# Substitutions in a minibinder against a Henriciella DUF3617 protein

The target is a DUF3617 family protein from Henriciella.

Target sequence: MIARPALAASLLMLTGLASPATAQSSVPLPPNLAGLWSFEADLEAICKFNGHARLMPTSDPARFDCELTAEQDCPAADVHYIVQQSCSVDIVDGVATVRSTIETFLVGEPTNGYLPDNFQLVIHDESHLEGVLLGSGAYPAEWRRAEGAIS

Starting binder sequence: SSRLDRAAADREFRRLMRELEDSADDPAKALRLFVKILRFLQKNGFRGEDYREAMELFYRIVVEDRAA

Co-folded model of the target and the binder:
């Protein structure tokens, strides 16, 4: 017989005068990053790099599932990729870390030379992230809410 | 004074790198400094070894520590 399933890990709370497993109101919530984002990175004159991401909330307010599509166009090297990726976003100490896994090359020959598009981004506010794209090198990057995003 | 003064640019680069190294306990500050360094190197015509040095320092103090 289980009256409070959310308290299974709360055996400690039931042995004393511990409160129910309701959320603590004094703990600040992380920024809400859910929704649609556009991003770009400064690969100088070598390549143009931009794309879009959709962040979806999880049961952990500091963690988001995500999907991104990135375009990399490097005319001087005759390279053009459009790559769909799955990702996760973790917020720790005001920094959003994006960890990606390649899913599909929509444009360009699949290659092990294309590294997943990972980011580390300072959270300026819920509409603006700034930091770096991490791969074989590090490049300045920005994330902003996608044009026309309502929420 | 010109932004292309090489001696002044070298001095400023080394100052920013020291600030980055001293920011190992503040990941957001380290990341902002790293972005500033990357843009500084671009605008002042630095390349190669300086870029690699900055990236290696950043990876050591932010990425390595955060992986633990």
């Amino acid at each position: 017989m289980i009256a409070r399933p959310a308290l299974a890990a709360s055996l400690l709370m039931l042995t004393g005068l511990a409160s129910p497993a309701t959320a603590q109101s004094s703990v600040p919530l992380p920024p809400n990053l859910a929704g649609l984002w556009s991003f770009e990175a400064d690969l100088e004159a070598i390549c143009k790099f931009n794309g879009h991401a959709r962040l979806m909330p999880t049961s952990d307010p500091a963690r988001f599932d995500c999907e991104l599509t990135a375009e990399q166009d490097c005319p001087a090297a005759d390279v053009h990729y459009i790559v769909q990726q799955s990702c996760s976003v973790d917020i720790v100490d005001g920094v959003a870390t994006v960890r990606s896994t390649i899913e599909t090359f929509l444009v360009g020959e699949p290659t092990n030379g294309y590294l997943p598009d990972n980011f580390q981004l300072v959270i300026h506010d819920e509409s603006h992230l700034e930091g770096v794209l991490l791969g074989s090198g590090a490049y300045p990057a920005e994330w902003r809410r996608a044009e026309g995003a309502i929420s | 004074s010109s932004r292309l003064d090489r001696a002044a640019a070298d001095r400023e680069f080394r100052r920013l790198m020291r600030e980055l190294e001293d920011s190992a306990d503040d990941p957001a500050k380290a990341l902002r400094l790293f972005v500033k360094i990357l843009r500084f190197l671009q605008k002042n015509g630095f390349r190669g070894e300086d870029y690699r040095e900055a990236m290696e320092l950043f990876y050591r103090i932010v990425v390595e520590d955060r992986a633990a």

All structures and changes in binding described here are computed, not measured.

## Ala28→Leu/Gln42→Glu/Phe58→Thr

This mutant of the starting binder, the initial baseline, has reduced predicted binding and no reliable pose. In the baseline, Ala28 (helix 2) grazes target Asp93, Val95 and Val122, while Phe58 (helix 3) brushes target Gln120. Gln42 (helix 2) hydrogen-bonds to target Glu44, which a glutamate might repel, but the three effects cannot be separated.

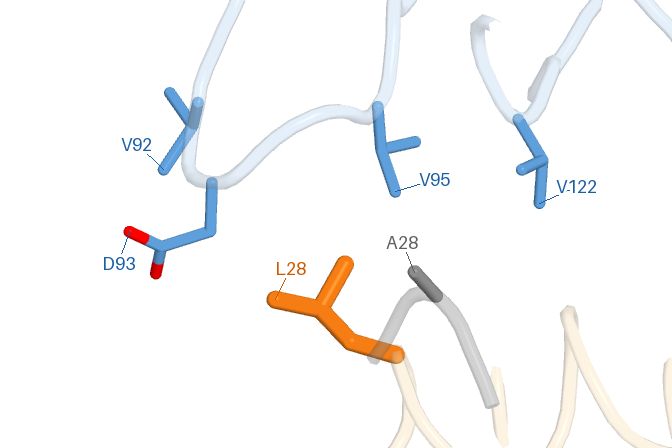
Ala28→Leu near target Asp93, Val95 and Val122, with the old side chain gray, the new one orange and target residues blue. Throughout, dashed lines are the polar contacts of just the one model drawn; the discussion ignores those that don't recur across predictions.

## Gln42→Lys

Predicted binding is essentially unchanged. Lys42 loses the hydrogen bond to target Glu44 and finds no lasting partner, despite their opposite charges. The pose shifts, bringing binder Val35 against target Glu130 and binder Tyr59 against target Gly137, which may compensate. The baseline keeps Gln42.

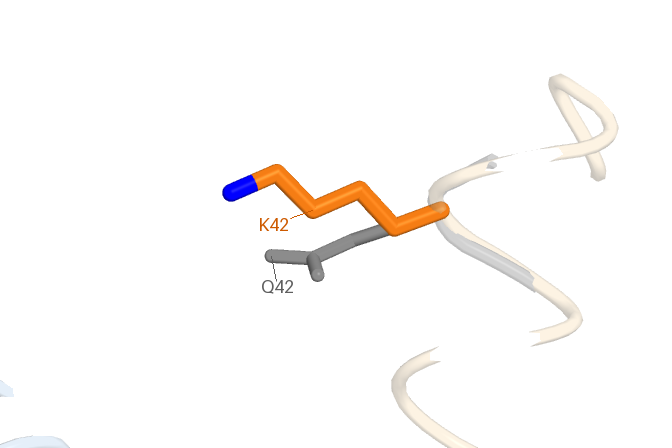
Gln42→Lys, with the old binder laid onto the new pose and no target residue close enough to draw.

## Pro27→Gln/Arg39→Trp/Gln42→Asn

The mutant underperforms in silico. In the baseline's helix 2, Pro27 skims target Val95, and Arg39 forms salt bridges with target Glu130 and Glu142 while resting on Pro140. Tryptophan removes that charge, and asparagine may be too short to reach target Glu44. With the mutant's placement uncertain, neither explanation is established.

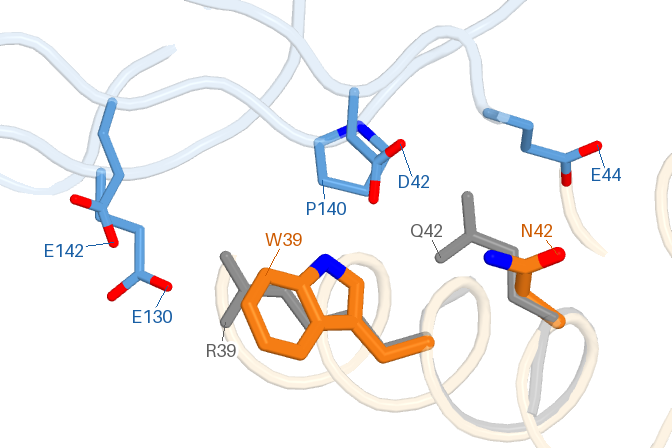
Arg39→Trp/Gln42→Asn overlaid on the baseline pose, near target Glu44, Glu130, Pro140 and Glu142.

## Leu31→Met

This substitution is expected to hurt. Leu31, in helix 2, lies against target Gln120, Leu121, Val122, Gly131 and Val132, whereas the mutant has no dependable pose. Methionine is also hydrophobic, so its longer, more flexible chain may simply fit this mostly strand surface poorly.

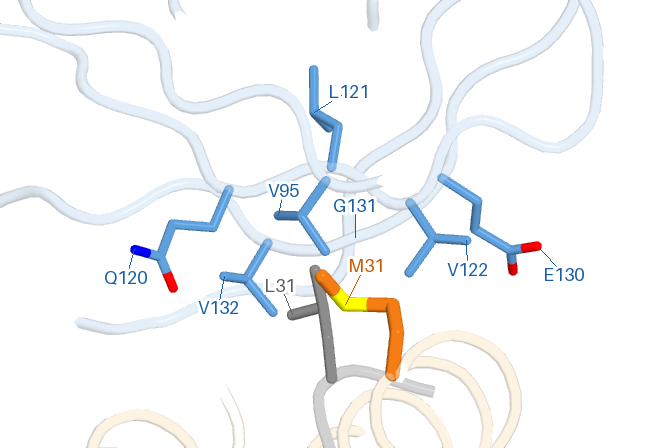
Leu31→Met among target Gln120, Leu121, Val122, Gly131 and Val132.

## Arg39→Trp

On its own, this substitution reduces predicted binding and leaves the docking uncertain. Tryptophan could in principle stack on target Pro140, but it cannot replace the salt bridges to Glu130 and Glu142. This acidic patch probably favors a flexible, positive side chain.

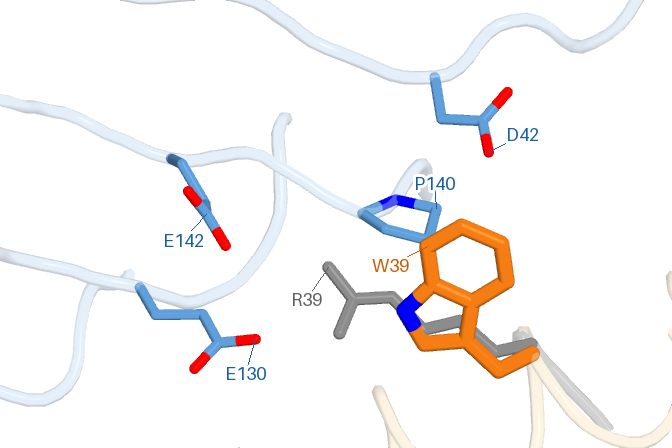
Arg39→Trp overlaid on the baseline pose, beside target Glu130, Pro140 and Glu142.

## Val35→Tyr

Predicted binding is reduced, and no trustworthy pose emerges. Val35, in helix 2, sits on target Gly131. Because glycine has no side chain, the helix can approach closely here, and an aromatic ring may prop the surfaces apart.

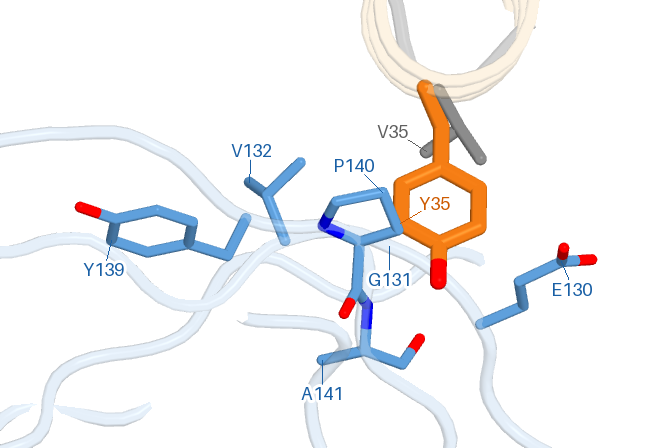
Val35→Tyr overlaid on the baseline pose, near target Gly131, Val132 and Pro140.

## Pro27→Arg

The mutant outperforms the baseline in silico and replaces it. Where proline only skims target Val95, Arg27 packs against it. No salt bridge appears at this position, so the gain may come from arginine's long aliphatic stem covering the valine.

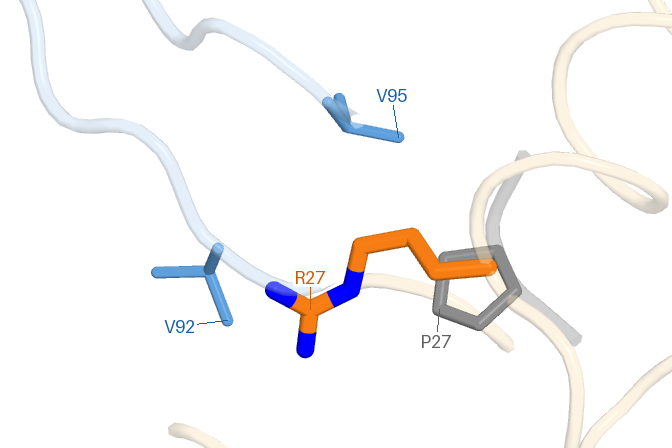
Pro27→Arg beside target Val92 and Val95.

## Ala28→Leu

Made alone on the Arg27 baseline, this substitution is expected to hurt, and the binder loses its well-defined placement. The light contact of Ala28 with target Asp93, Val95 and Val122 apparently does not signal a cavity that leucine can fill.

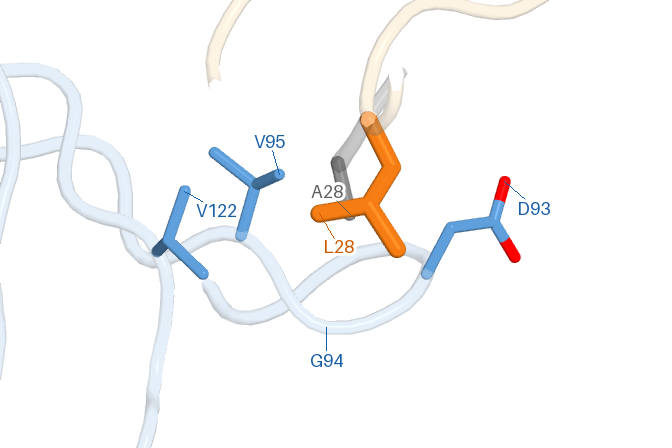
Ala28→Leu near target Asp93, Gly94, Val95 and Val122.

## Arg39→Phe/Val62→Glu/Arg66→Gln

Predicted binding is sharply reduced, with no credible pose. Phenylalanine removes the salt bridge from Arg39 to target Glu130, and glutamate adds a charge where Val62 (helix 3) brushes target Gln120. Arg66, in a binder loop, has no persistent target contact. The result echoes Arg39→Trp but does not isolate that position.

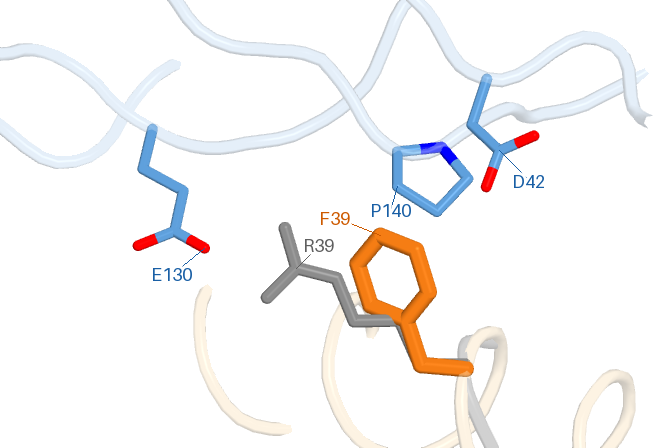
Arg39→Phe overlaid on the baseline pose, near target Asp42, Glu130 and Pro140.

## Leu31→Tyr/Leu38→Gln/Gln42→Arg

This mutant underperforms badly in silico and cannot be placed reliably. Tyrosine may crowd the site where Leu31 meets target Val95, Gln120, Leu121 and Val122. Glutamine brings polarity to the contact of Leu38 (helix 2) with target Ala138 and Pro140, and arginine replaces Gln42, which in this baseline also touches Pro140. Any of them could contribute.

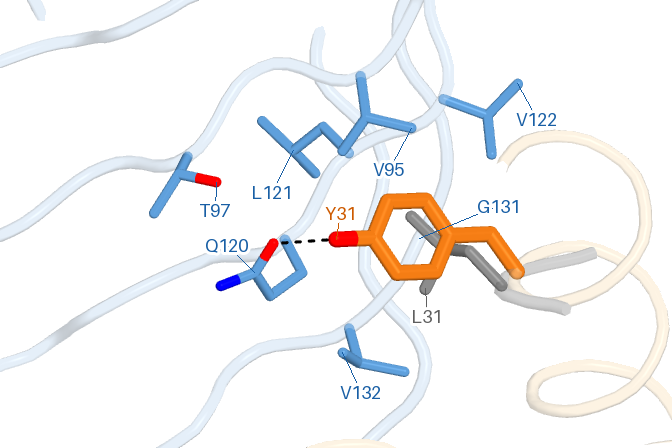
Leu31→Tyr among target Val95, Gln120, Leu121 and Val122.

## Ala28→Ser

The substitution is expected to hurt substantially, and the pose becomes uncertain. Alanine's slight contacts with target Asp93, Val95 and Val122 do not explain so large an effect. Taken with Ala28→Leu, it suggests a need for a residue both small and nonpolar; serine is also a weaker helix former.

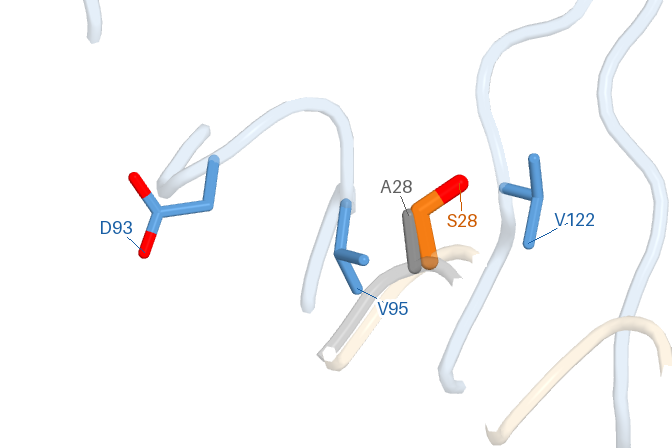
Ala28→Ser near target Asp93, Val95 and Val122.

## Arg27→Asp/Arg39→Glu/Arg66→Gln

Predicted binding is greatly reduced, without a dependable pose. Asp27 lacks the stem that covers target Val95, and Glu39 would face target Glu130 with a like charge. Losing three arginines, including the noncontacting Arg66, plausibly disfavors this acidic surface, though their shares are unknown.

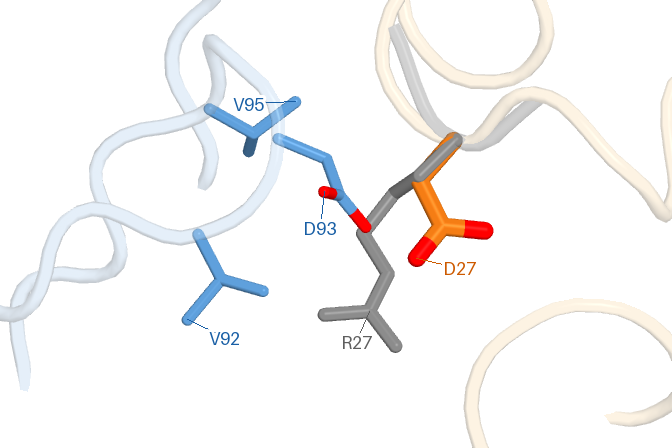
Arg27→Asp overlaid on the baseline pose, near target Val92, Asp93 and Val95.

## Leu31→Val

Predicted binding is greatly improved, and this mutant becomes the baseline. Val31 keeps target Val95, Gln120 and Val122 but gives up Leu121. Binder Ala28 now packs on target Val122 as binder Arg32 draws back from it, and binder Val62 closes on target Gln120. A shorter side chain seemingly lets the helices seat better, consistent with the loss seen for methionine.

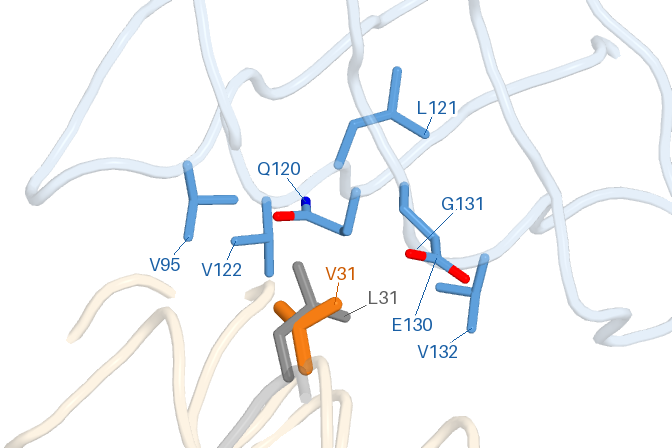
Leu31→Val among target Val95, Gln120, Leu121 and Val122.

## Val35→Ser/Leu38→Phe/Gln42→Ser

The mutant underperforms by a wide margin in silico, and its docking is unresolved. Serine replaces Val35's nonpolar contact with target Gly131, and phenylalanine enlarges Leu38 against target Ala138, Tyr139 and Pro140. Ser42 is probably too short to keep the hydrogen bond to target Glu44. No single cause can be assigned.

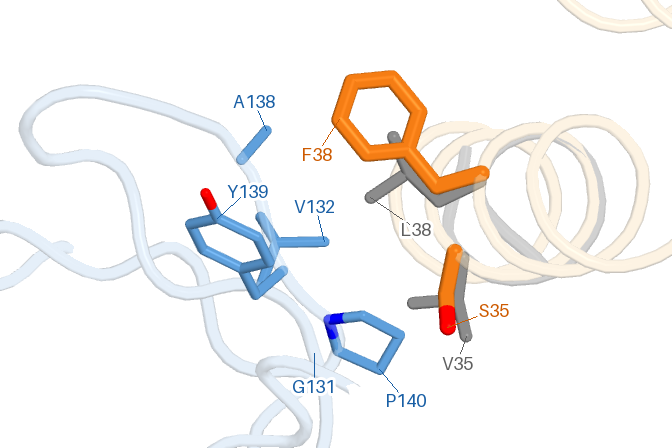
Leu38→Phe/Val35→Ser overlaid on the baseline pose, near target Gly131, Ala138, Tyr139 and Pro140.

## Arg27→Lys

Predicted binding is about the same, so Arg27 stays. Lysine still covers target Val95 and adds a hydrogen bond to Thr97, while binder Ala28 loses its packing on target Val122. Either long, basic side chain appears to serve.

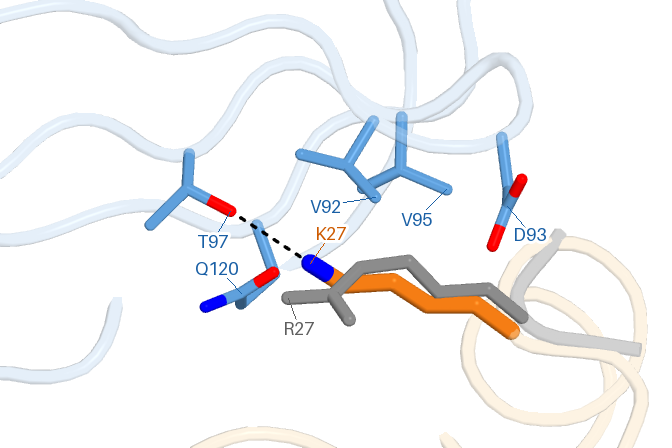
Arg27→Lys beside target Val95 and Thr97.

## Val31→Thr/Phe34→Leu/Val63→Ile

This combination is expected to hurt considerably. The more polar Thr31 loses target Val95, and Leu34 (helix 2) holds target Val132 but not Ala138, which phenylalanine reaches. In helix 3, Ile63 packs on target Gln120, but Phe58 and Val62 release target Val132 and Gln120, respectively. A new hydrogen bond from binder Tyr51 to target Glu44 apparently cannot offset the thinner packing.

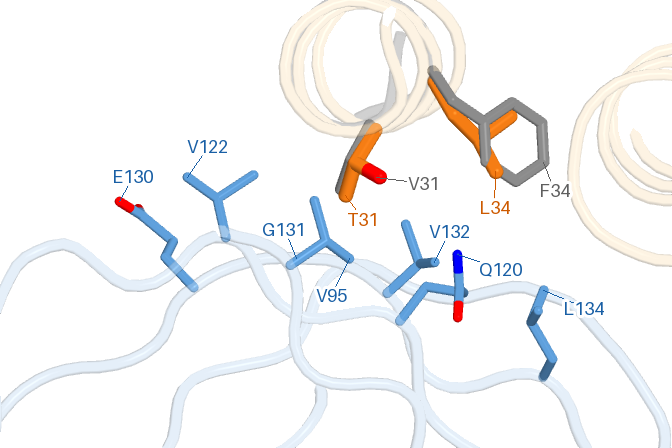
Val31→Thr/Phe34→Leu near target Val95, Gln120, Val122 and Val132.

## Val63→Ile

Alone, this substitution leaves predicted binding virtually unchanged and is not kept. Valine only grazes target Gln120 and Leu134; isoleucine packs on Gln120, and binder Tyr51 again hydrogen-bonds to target Glu44. The preceding loss therefore probably stems from Thr31, Leu34 or both.

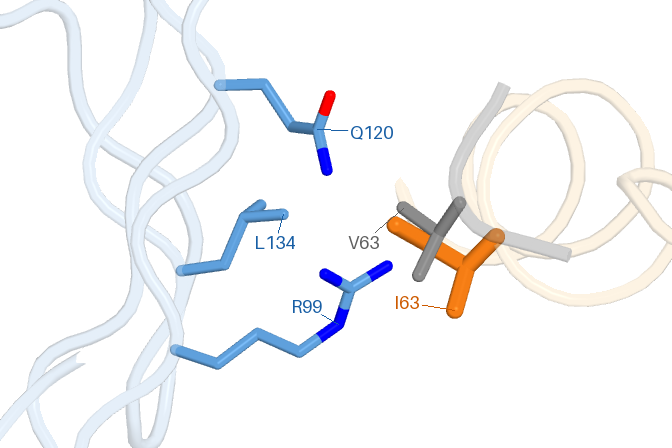
Val63→Ile near target Arg99, Gln120 and Leu134.

## Arg32→Leu/Leu33→Ile/Phe34→Tyr

Predicted binding is improved, and all three helix 2 substitutions are retained. Leu32 packs on target Val122 and Glu130, where arginine only brushes Val122. Tyr34 preserves the ring's contacts with target Val132 and Ala138, and position 33 stays off the interface. Binder Met55 loses target Ala138. Added nonpolar contact at position 32 is a plausible cause, but is not tested alone.

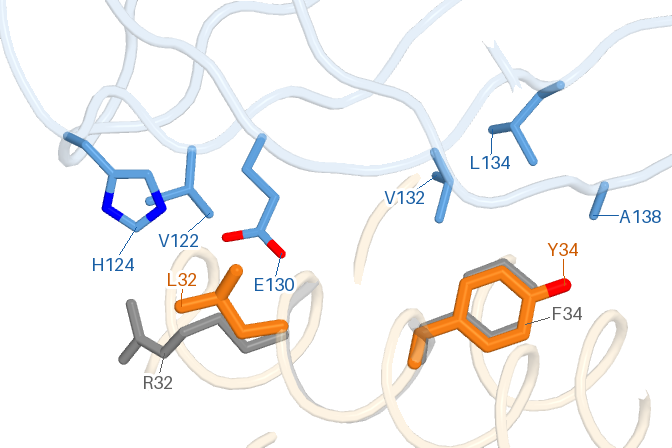
Phe34→Tyr/Arg32→Leu near target Val122, Glu130, Val132 and Ala138.

## The final design

The best design carries Pro27→Arg/Leu31→Val/Arg32→Leu/Leu33→Ile/Phe34→Tyr. It far outperforms the starting binder in silico, and its interface is modelled with confidence.

Final binder sequence: SSRLDRAAADREFRRLMRELEDSADDRAKAVLIYVKILRFLQKNGFRGEDYREAMELFYRIVVEDRAA

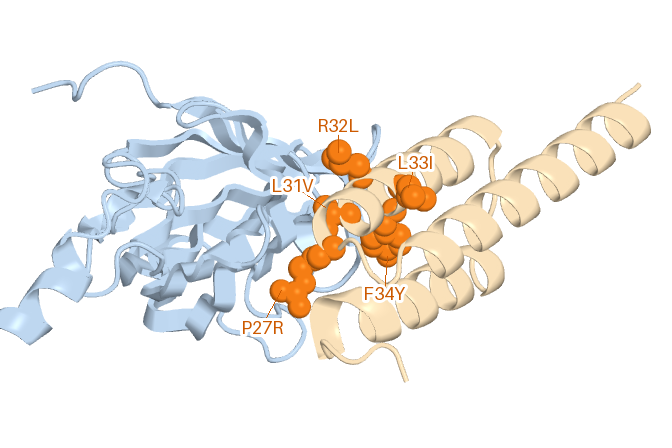
The final complex, with the target pale blue, the binder pale orange and side chains that differ from the start as orange spheres.

## What the target favors

The predictions favor a closely seated helix 2 with compact nonpolar residues: Ala28 on target Val122, Val31 on target Val95, Gln120 and Val122, and Val35 on target Gly131. Position 27 suits arginine or lysine, reaching over target Val95. With less direct evidence, they favor Leu32 on target Val122 and Glu130, an aromatic residue at 34 over target Val132 and Ala138, and Leu38 along target Ala138, Tyr139 and Pro140.

Arginine remains the preferred choice at 39, although in the final model it packs on target Pro140 without its earlier salt bridges. Gln42 hydrogen-bonds to the backbone of target Asp42 and touches Glu44, but lysine is tolerated there. From helix 3, Phe58, Tyr59 and Val63 add packing across target Gln120, Val132 and Leu134.

Single substitutions argue against leucine or serine at binder position 28, methionine at 31, tyrosine at 35 and tryptophan at 39. Combined mutants also caution against acidic residues facing the target's carboxylates and polar residues at the nonpolar contacts.